# Minibinder variants against a Streptomycetaceae anti-anti-sigma factor

The site on this Streptomycetaceae anti-anti-sigma factor posed a problem of mixed chemistry. A binder had to cover a patch of leucine, isoleucine, valine and phenylalanine while accommodating the charged and polar groups around it, which are costly to strip of water without a new partner. All structures and binding effects described here came from computation, not measurement.

Target sequence: MSTQHDAPGDPLAGELPRIVAPHGDLDADTLGPLRHALTEAADAGQVVVLDARGITFADSSFLNLLLSTHQRTDLRVAAVPPQLARLLRIVGVDQVLKVYTTAEEALTA

Starting minibinder, 76 residues: MSVFEEFEDEEDRELLDLVVRHKEFFELLREALEEKNGISFEKVFRYVAKLLENFSEDELRKEGEKAKRRWKARSQ

Structure prediction before any mutation:
């Protein structure tokens, strides 16, 4: 079986970051769209910038999704609201994940 | 539910109530932290382990619901 070589049309396509910006409360009932977006980006091998500015609540379902995504691709988390940032610090997730003050900083990391 | 003095800050205890039921999360977290060579969150893991040993799933779920309401009240 011969390996098919893709023509070099866009060698940077897999290197372009994907920005995902969920809004609202994130729990097991509302996490589906985010899970799908993160899974799709990870399958494509993309750097993911998760802009957390719009997250108003999150529980362990969200944190588990972040850790799972971190294991699969380069996940960068940005603009984490104060209560969520405190949760990440207390459980130590901020020592595992790459966290940035702004999405712009995460994009240029 | 103030089970242990190890977390004297009430807000920190309330936030932990949001995650205590999710055993798989803590297994993934422990594995990831062990790969980082050294920072141990034994205080968090001991607290969570004691909650899981001393309280039913229903009790922990109810505490998590209360913790969510308090988060929303603080985040106005």
């Amino acid at each position: 079986m011969s390996t098919q070589h893709d023509a070099p049309g866009d060698p940077l396509a897999g290197e372009l970051p994907r920005i995902v910006a969920p809004h609202g409360d994130l729990d097991a009932d509302t996490l589906g769209p985010l899970r799908h977006a993160l899974t799709e980006a990870a399958d494509a091998g993309q750097v993911v910038v998760l802009d957390a500015r719009g997250i108003t609540f999150a529980d362990s379902s969200f944190l588990n999704l972040l850790l799972s995504t971190h294991q699969r691709t380069d996940l960068r988390v940005a603009a984490v609201p104060p209560q969520l940032a405190r949760l990440l610090r207390i459980v130590g997730v901020d020592q595992v994940l790459k966290v940035y003050t702004t999405a712009e900083e995460a994009l240029t990391a | 539910m103030s089970v242990f003095e190890e977390f004297e800050d009430e807000e920190d205890r309330e936030l932990l109530d949001l995650v205590v039921r999710h055993k798989e999360f803590f297994e993934l977290l422990r594995e990831a932290l062990e790969e980082k060579n050294g920072i141990s969150f034994e205080k968090v893991f001991r607290y969570v382990a004691k909650l899981l040993e001393n309280f039913s799933e229903d009790e922990l779920r109810k505490e998590g619901e209360k913790a969510k309401r308090r988060w929303k009240a603080r985040s106005q």

In the starting model, binder helix 1 lay against target F57, R86, L87 and I90, helix 2 covered target L63, L67, V91, V93 and V96, and helix 4 reached target D25, D27 and F57. Each variant was made from, and compared with, the incumbent, meaning the best design up to that point.

1. Carrying L15→Y, the modelled complex appeared far less stable than with the starting design. In helix 1, L15 had nestled against target R86, L87 and I90, whereas the variant had no reliable pose. The larger, hydroxyl-bearing ring probably fitted poorly into a space suited to leucine.

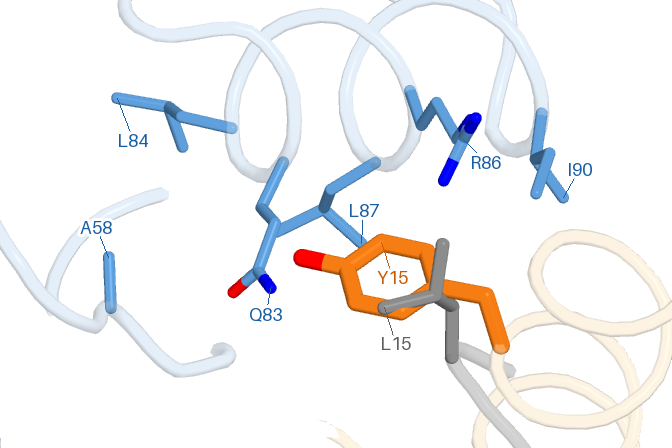
L15→Y with target R86, L87, I90 and their neighbors, showing the old side chain in gray, the new one in orange and target residues in blue. Dashes in these pictures mark polar contacts in a single prediction; the text follows the consensus of the predictions, so the two can differ.

2. In simulations, the D12→L variant bound far less favorably than the incumbent. D12 in helix 1 had formed a salt bridge with target R86 and touched I90. The variant could not be placed with confidence, but leucine cannot pair with arginine, so losing the carboxylate was a plausible cause.

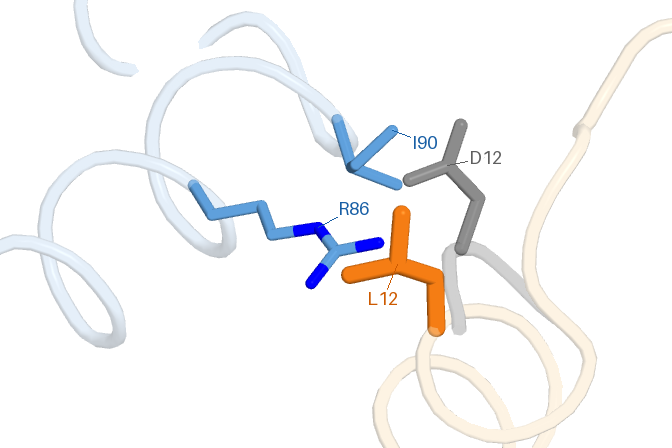
D12→L with target R86 and I90.

3. Binding was computed for E11→I, which hurt it severely. E11 in helix 1 had rested against target R86 and formed a salt bridge with it. Isoleucine removed that charge, but without a trustworthy pose the loss could not be pinned on the salt bridge alone.

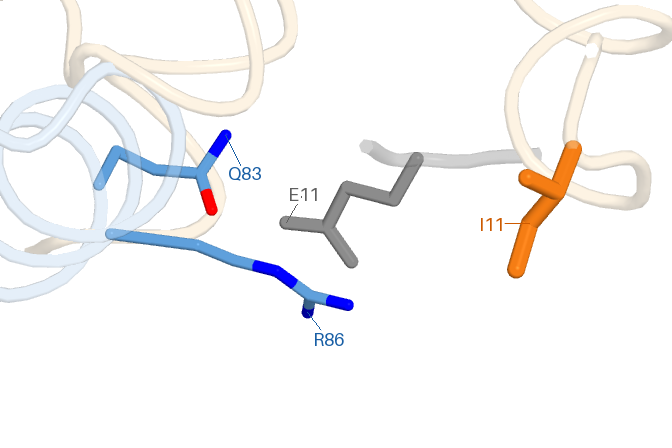
E11→I with target Q83 and R86, the variant laid onto the earlier design's pose.

4. With L18→I, the predicted complex looked less stable than the incumbent's. L18 in helix 1 had leaned on target F57, and the variant's placement was uncertain. Isoleucine is similarly greasy but branches nearer the backbone, which may have suited the helix or the aromatic surface less well. The starting design remained the incumbent.

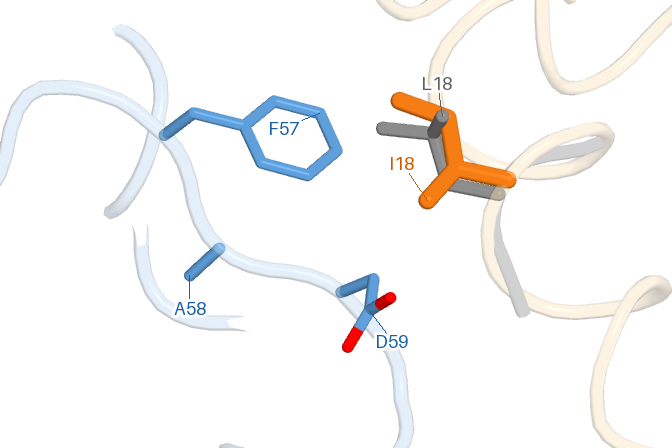
L18→I with target F57, A58 and D59.

5. In simulations, the L52→R variant bound far more favorably and became the incumbent. Neither residue at this helix 3 position made lasting contact with the target, so the contacts did not explain the gain. An effect on the binder's own fold or overall charge was possible.

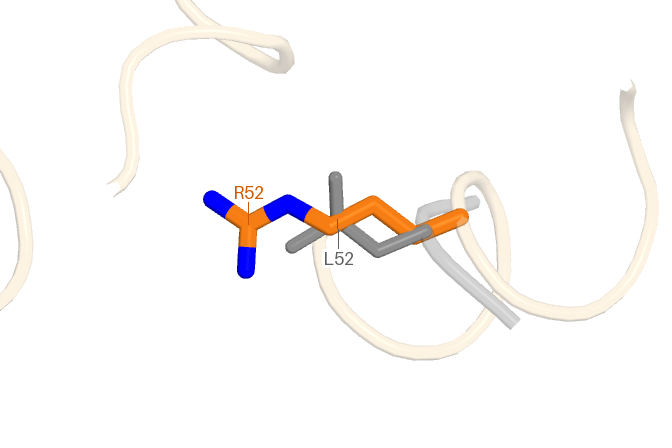
L52→R, with no target residue near enough to be drawn.

6. Binding was modelled for L16→P, which weakened it greatly, and leucine stayed. L16 had lain against target I90, while the variant gave no dependable pose. Proline lacks the backbone NH needed for helical hydrogen bonding and probably distorted helix 1, which carried several neighboring contacts.

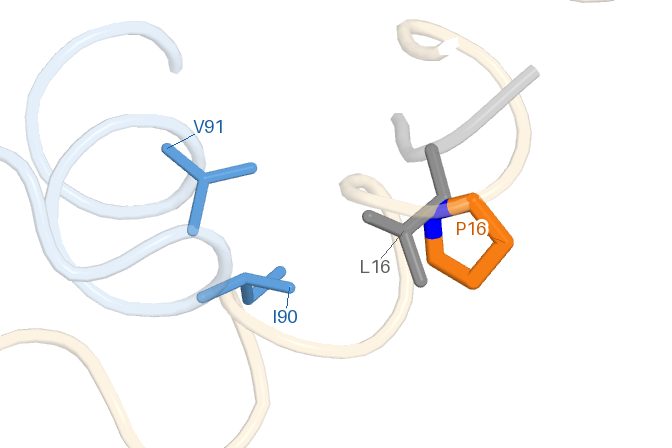
L16→P with target I90 and V91, the variant laid onto the earlier design's pose.

7. Carrying H22→D, the computed complex appeared more stable than the incumbent's, and the mutation was kept. In the loop after helix 1, H22 had touched target S60 and N64. Aspartate gave up N64 but stayed against S60 and hydrogen-bonded to it, while binder L28 lost a contact with target S68. A compact acceptor for the serine hydroxyl seemed the likely advantage.

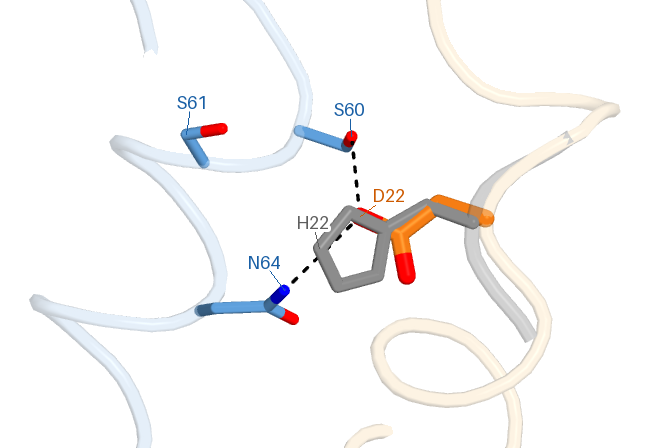
H22→D with target S60, S61 and N64.

8. In simulations, the A49→E variant bound about as favorably as the incumbent and was not kept. This helix 3 position had no persistent target contact with either side chain. Elsewhere, binder K68 gained a salt bridge to target D25, without evident benefit.

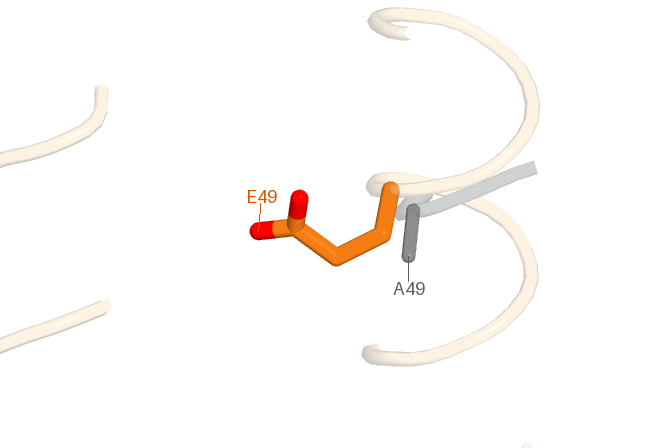
A49→E, with no target residue close enough to show.

9. Binding was computed for G38→I, which helped, and the mutation joined L52→R and H22→D in the incumbent. Glycine, in the loop after helix 2, had made no lasting target contact, whereas isoleucine lay against target Q95. Contacts also appeared between binder V19 and target L87, binder K36 and target V96, and binder F41 and target I90. A stiffer loop may have settled the wider interface, perhaps mattering more than the direct contact.

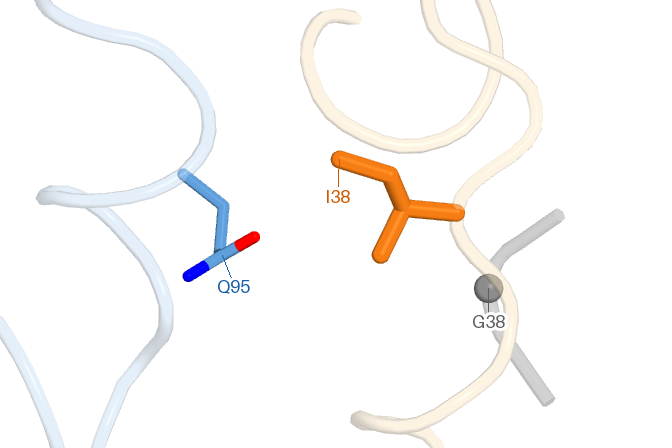
G38→I with target Q95.

10. With F41→Y, the modelled complex appeared about as stable as the incumbent's, and phenylalanine stayed. From the same loop, F41 had covered target I90, V91, G92 and Q95. Tyrosine kept all but I90, suggesting that the ring did the work and the hydroxyl added little.

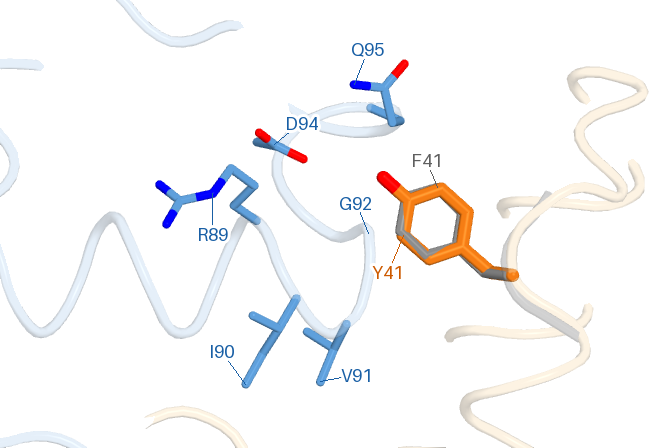
F41→Y with target I90, V91, G92, Q95 and their neighbors.

11. In simulations, the A32→L variant bound about as well as the incumbent and was set aside. A32 in helix 2 had touched only target V96, while leucine also reached L67 and Q71. Binder F26 gained contact with target V91 as binder V44 lost it. The extra bulk seemed to rearrange the packing without improving it.

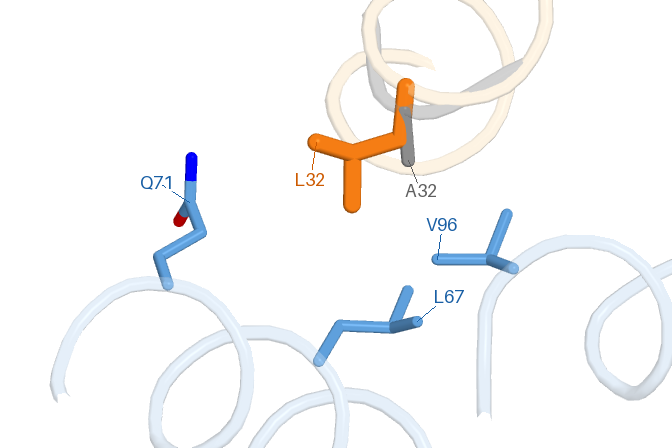
A32→L with target L67, Q71 and V96.

12. Binding was modelled for D12→E, which hurt it badly, so aspartate was retained. D12 had paired with target R86 and touched I90, but glutamate held no steady contact. Binder V19 and V44 also parted from target L87 and V91, respectively, and binder W71 lost its hydrogen bond to the backbone of target T56. Taken with D12→L, this suggested that the position needed both the charge and the short reach of aspartate.

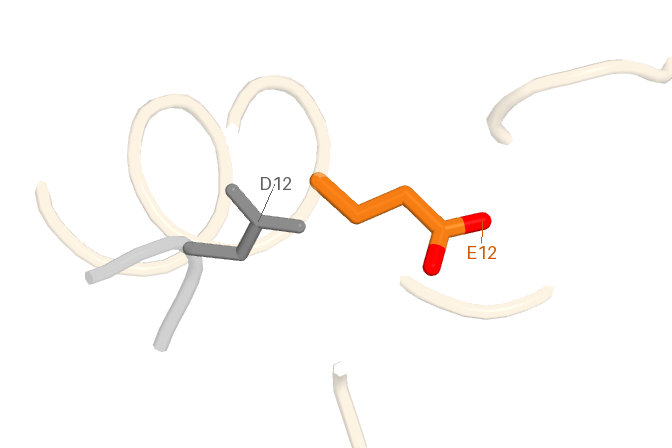
D12→E, the old binder laid onto the new pose, with no target residue near enough to be drawn.

13. Carrying K43→R, the predicted complex looked about as stable as the incumbent's, and lysine stayed. Neither side chain at this helix 3 position engaged the target consistently, and the charge was unchanged. Binder K72 lost its packing against target D25 at no apparent cost.

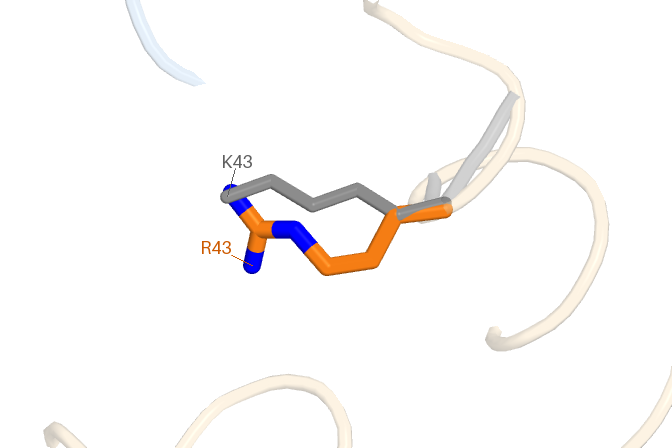
K43→R, with no target residue close enough to show.

14. In simulations, the K36→R variant bound about as favorably as the incumbent and was not adopted. Arginine kept this helix 2 position against target V96 and added a hydrogen bond to target H70, while binder I38 lost touch with target Q95. These changes may have offset each other, or each may have been worth little.

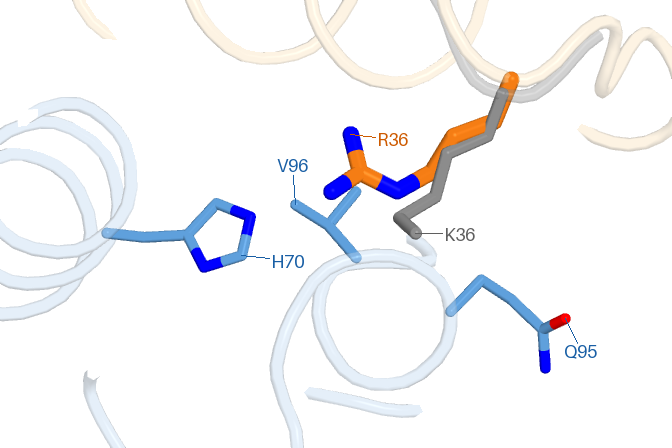
K36→R with target H70, Q95 and V96.

15. Binding was computed for D22→N, which neither helped nor hurt, and aspartate stayed. Asparagine preserved both the packing and the hydrogen bond with target S60. This loop position therefore seemed to call for a small hydrogen-bonding group, with the negative charge optional.

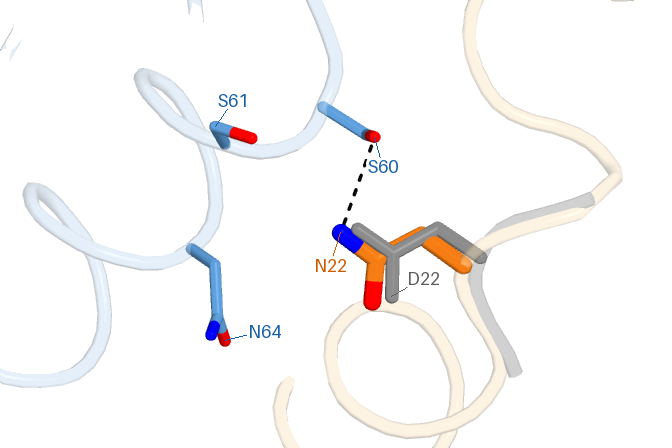
D22→N with target S60, S61 and N64.

16. With E11→I, now made in an incumbent bearing three mutations, the modelled complex appeared about equally stable, and glutamate stayed. Isoleucine still rested on target R86 but lost the salt bridge. Binder W71 and R74 gained hydrogen bonds with target Q83, and binder K72 lost its packing on target D25. The contrast with variant 3 suggested that the salt bridge was dispensable when the rest of the interface gave more support.

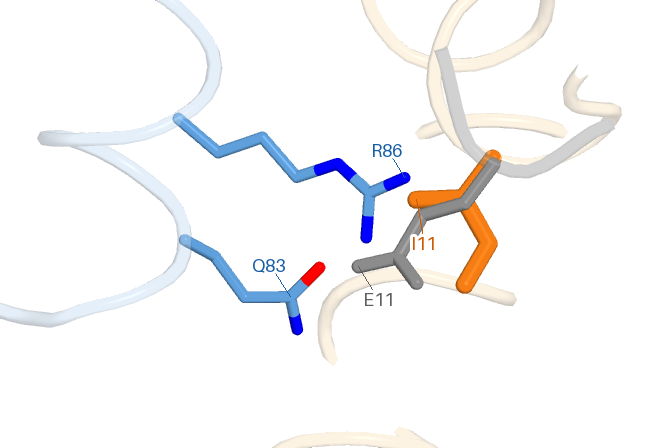
E11→I with target Q83 and R86.

17. In simulations, the E11→W variant bound about as well as the incumbent and was not carried forward. Tryptophan gave up the salt bridge but lay against target R86 and Q83 and hydrogen-bonded to the latter. Its broad ring may have compensated for the missing charge at an already tolerant position.

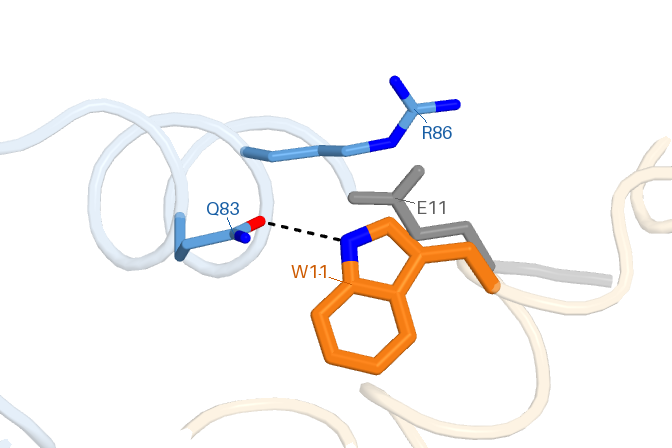
E11→W with target Q83 and R86.

18. Binding was modelled for F41→H, which left it essentially unchanged, so phenylalanine remained. Histidine lost target I90, kept V91, G92 and Q95, and hydrogen-bonded to target Q95 and the backbone of R89. As with tyrosine, a flat ring appeared sufficient, and the new bonds may only have replaced bonds to water.

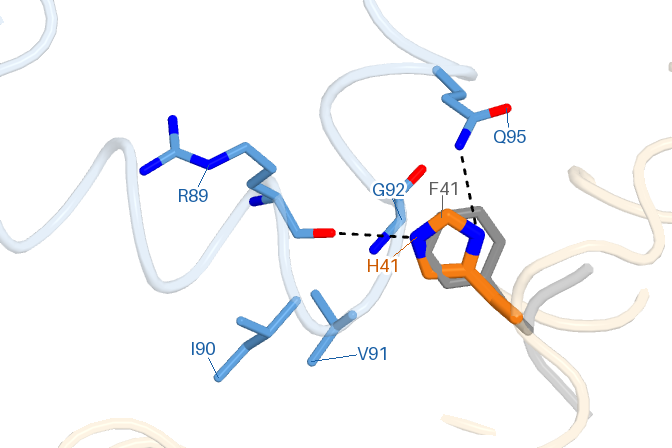
F41→H with target R89, I90, V91, G92 and Q95.

19. Carrying K36→L, the computed complex appeared about as stable as the incumbent's, and lysine was kept. Leucine maintained the contact with target V96, while binder I38 again parted from target Q95. Since lysine, arginine and leucine performed alike, the hydrocarbon portion of the side chain probably sufficed here.

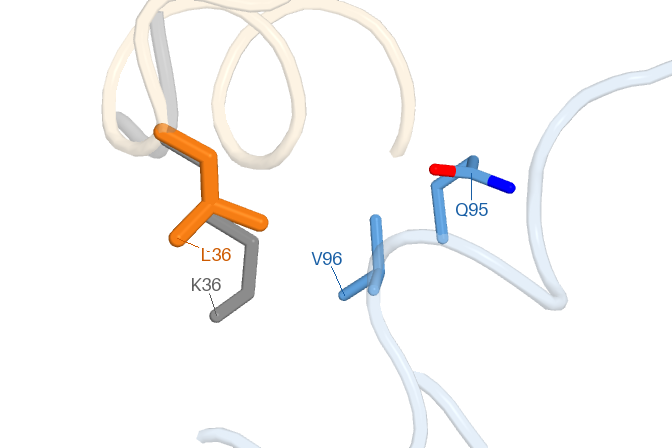
K36→L with target Q95 and V96.

The best design overall was variant 9, carrying L52→R, H22→D and G38→I. It was predicted to bind far better than the starting design, and its interface was modelled with confidence.

Final sequence: MSVFEEFEDEEDRELLDLVVRDKEFFELLREALEEKNIISFEKVFRYVAKLRENFSEDELRKEGEKAKRRWKARSQ

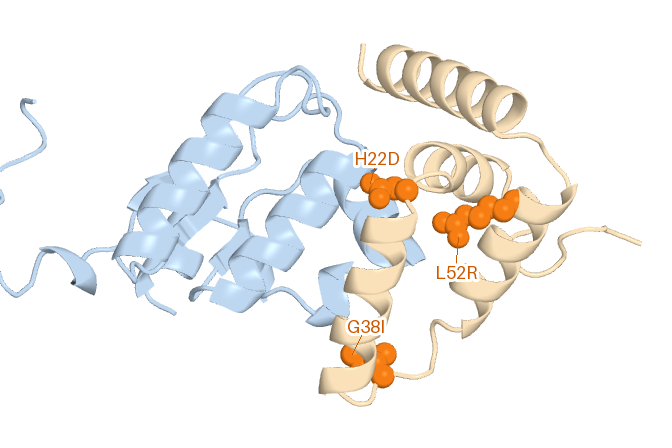
The whole final complex, with the target in pale blue, the binder in pale orange and the side chains changed by L52→R, H22→D and G38→I as orange spheres.

The predictions favored a binder whose helix 1 fitted closely around target R86, L87 and I90, with aspartate at binder position 12 and leucines at 15 and 16, plus leucine at 18 against target F57. In the model, binder F25, L28, L29 and L33 covered the adjoining hydrophobic patch, binder W71 lay against target F57, Q83 and L84, and binder K68 and K72 supplied positive charge near target D25 and D27. None of these helix 2 and helix 4 residues was varied, so their importance was inferred from contacts alone.

In the binder's loops, the predictions favored aspartate or asparagine at 22 to hydrogen-bond with target S60, and isoleucine over glycine at 38, while any of the tested aromatic rings served at 41. Arginine was strongly preferred to leucine at 52, for reasons the contacts did not reveal. Binder positions 32, 36, 43 and 49 tolerated the mutations tried, as did 11 in the improved design only, and extra contacts at these positions brought no predicted gain. The changes to avoid lay in helix 1: a longer or uncharged side chain at 12, a bulky ring at 15, proline at 16 and branching near the backbone at 18.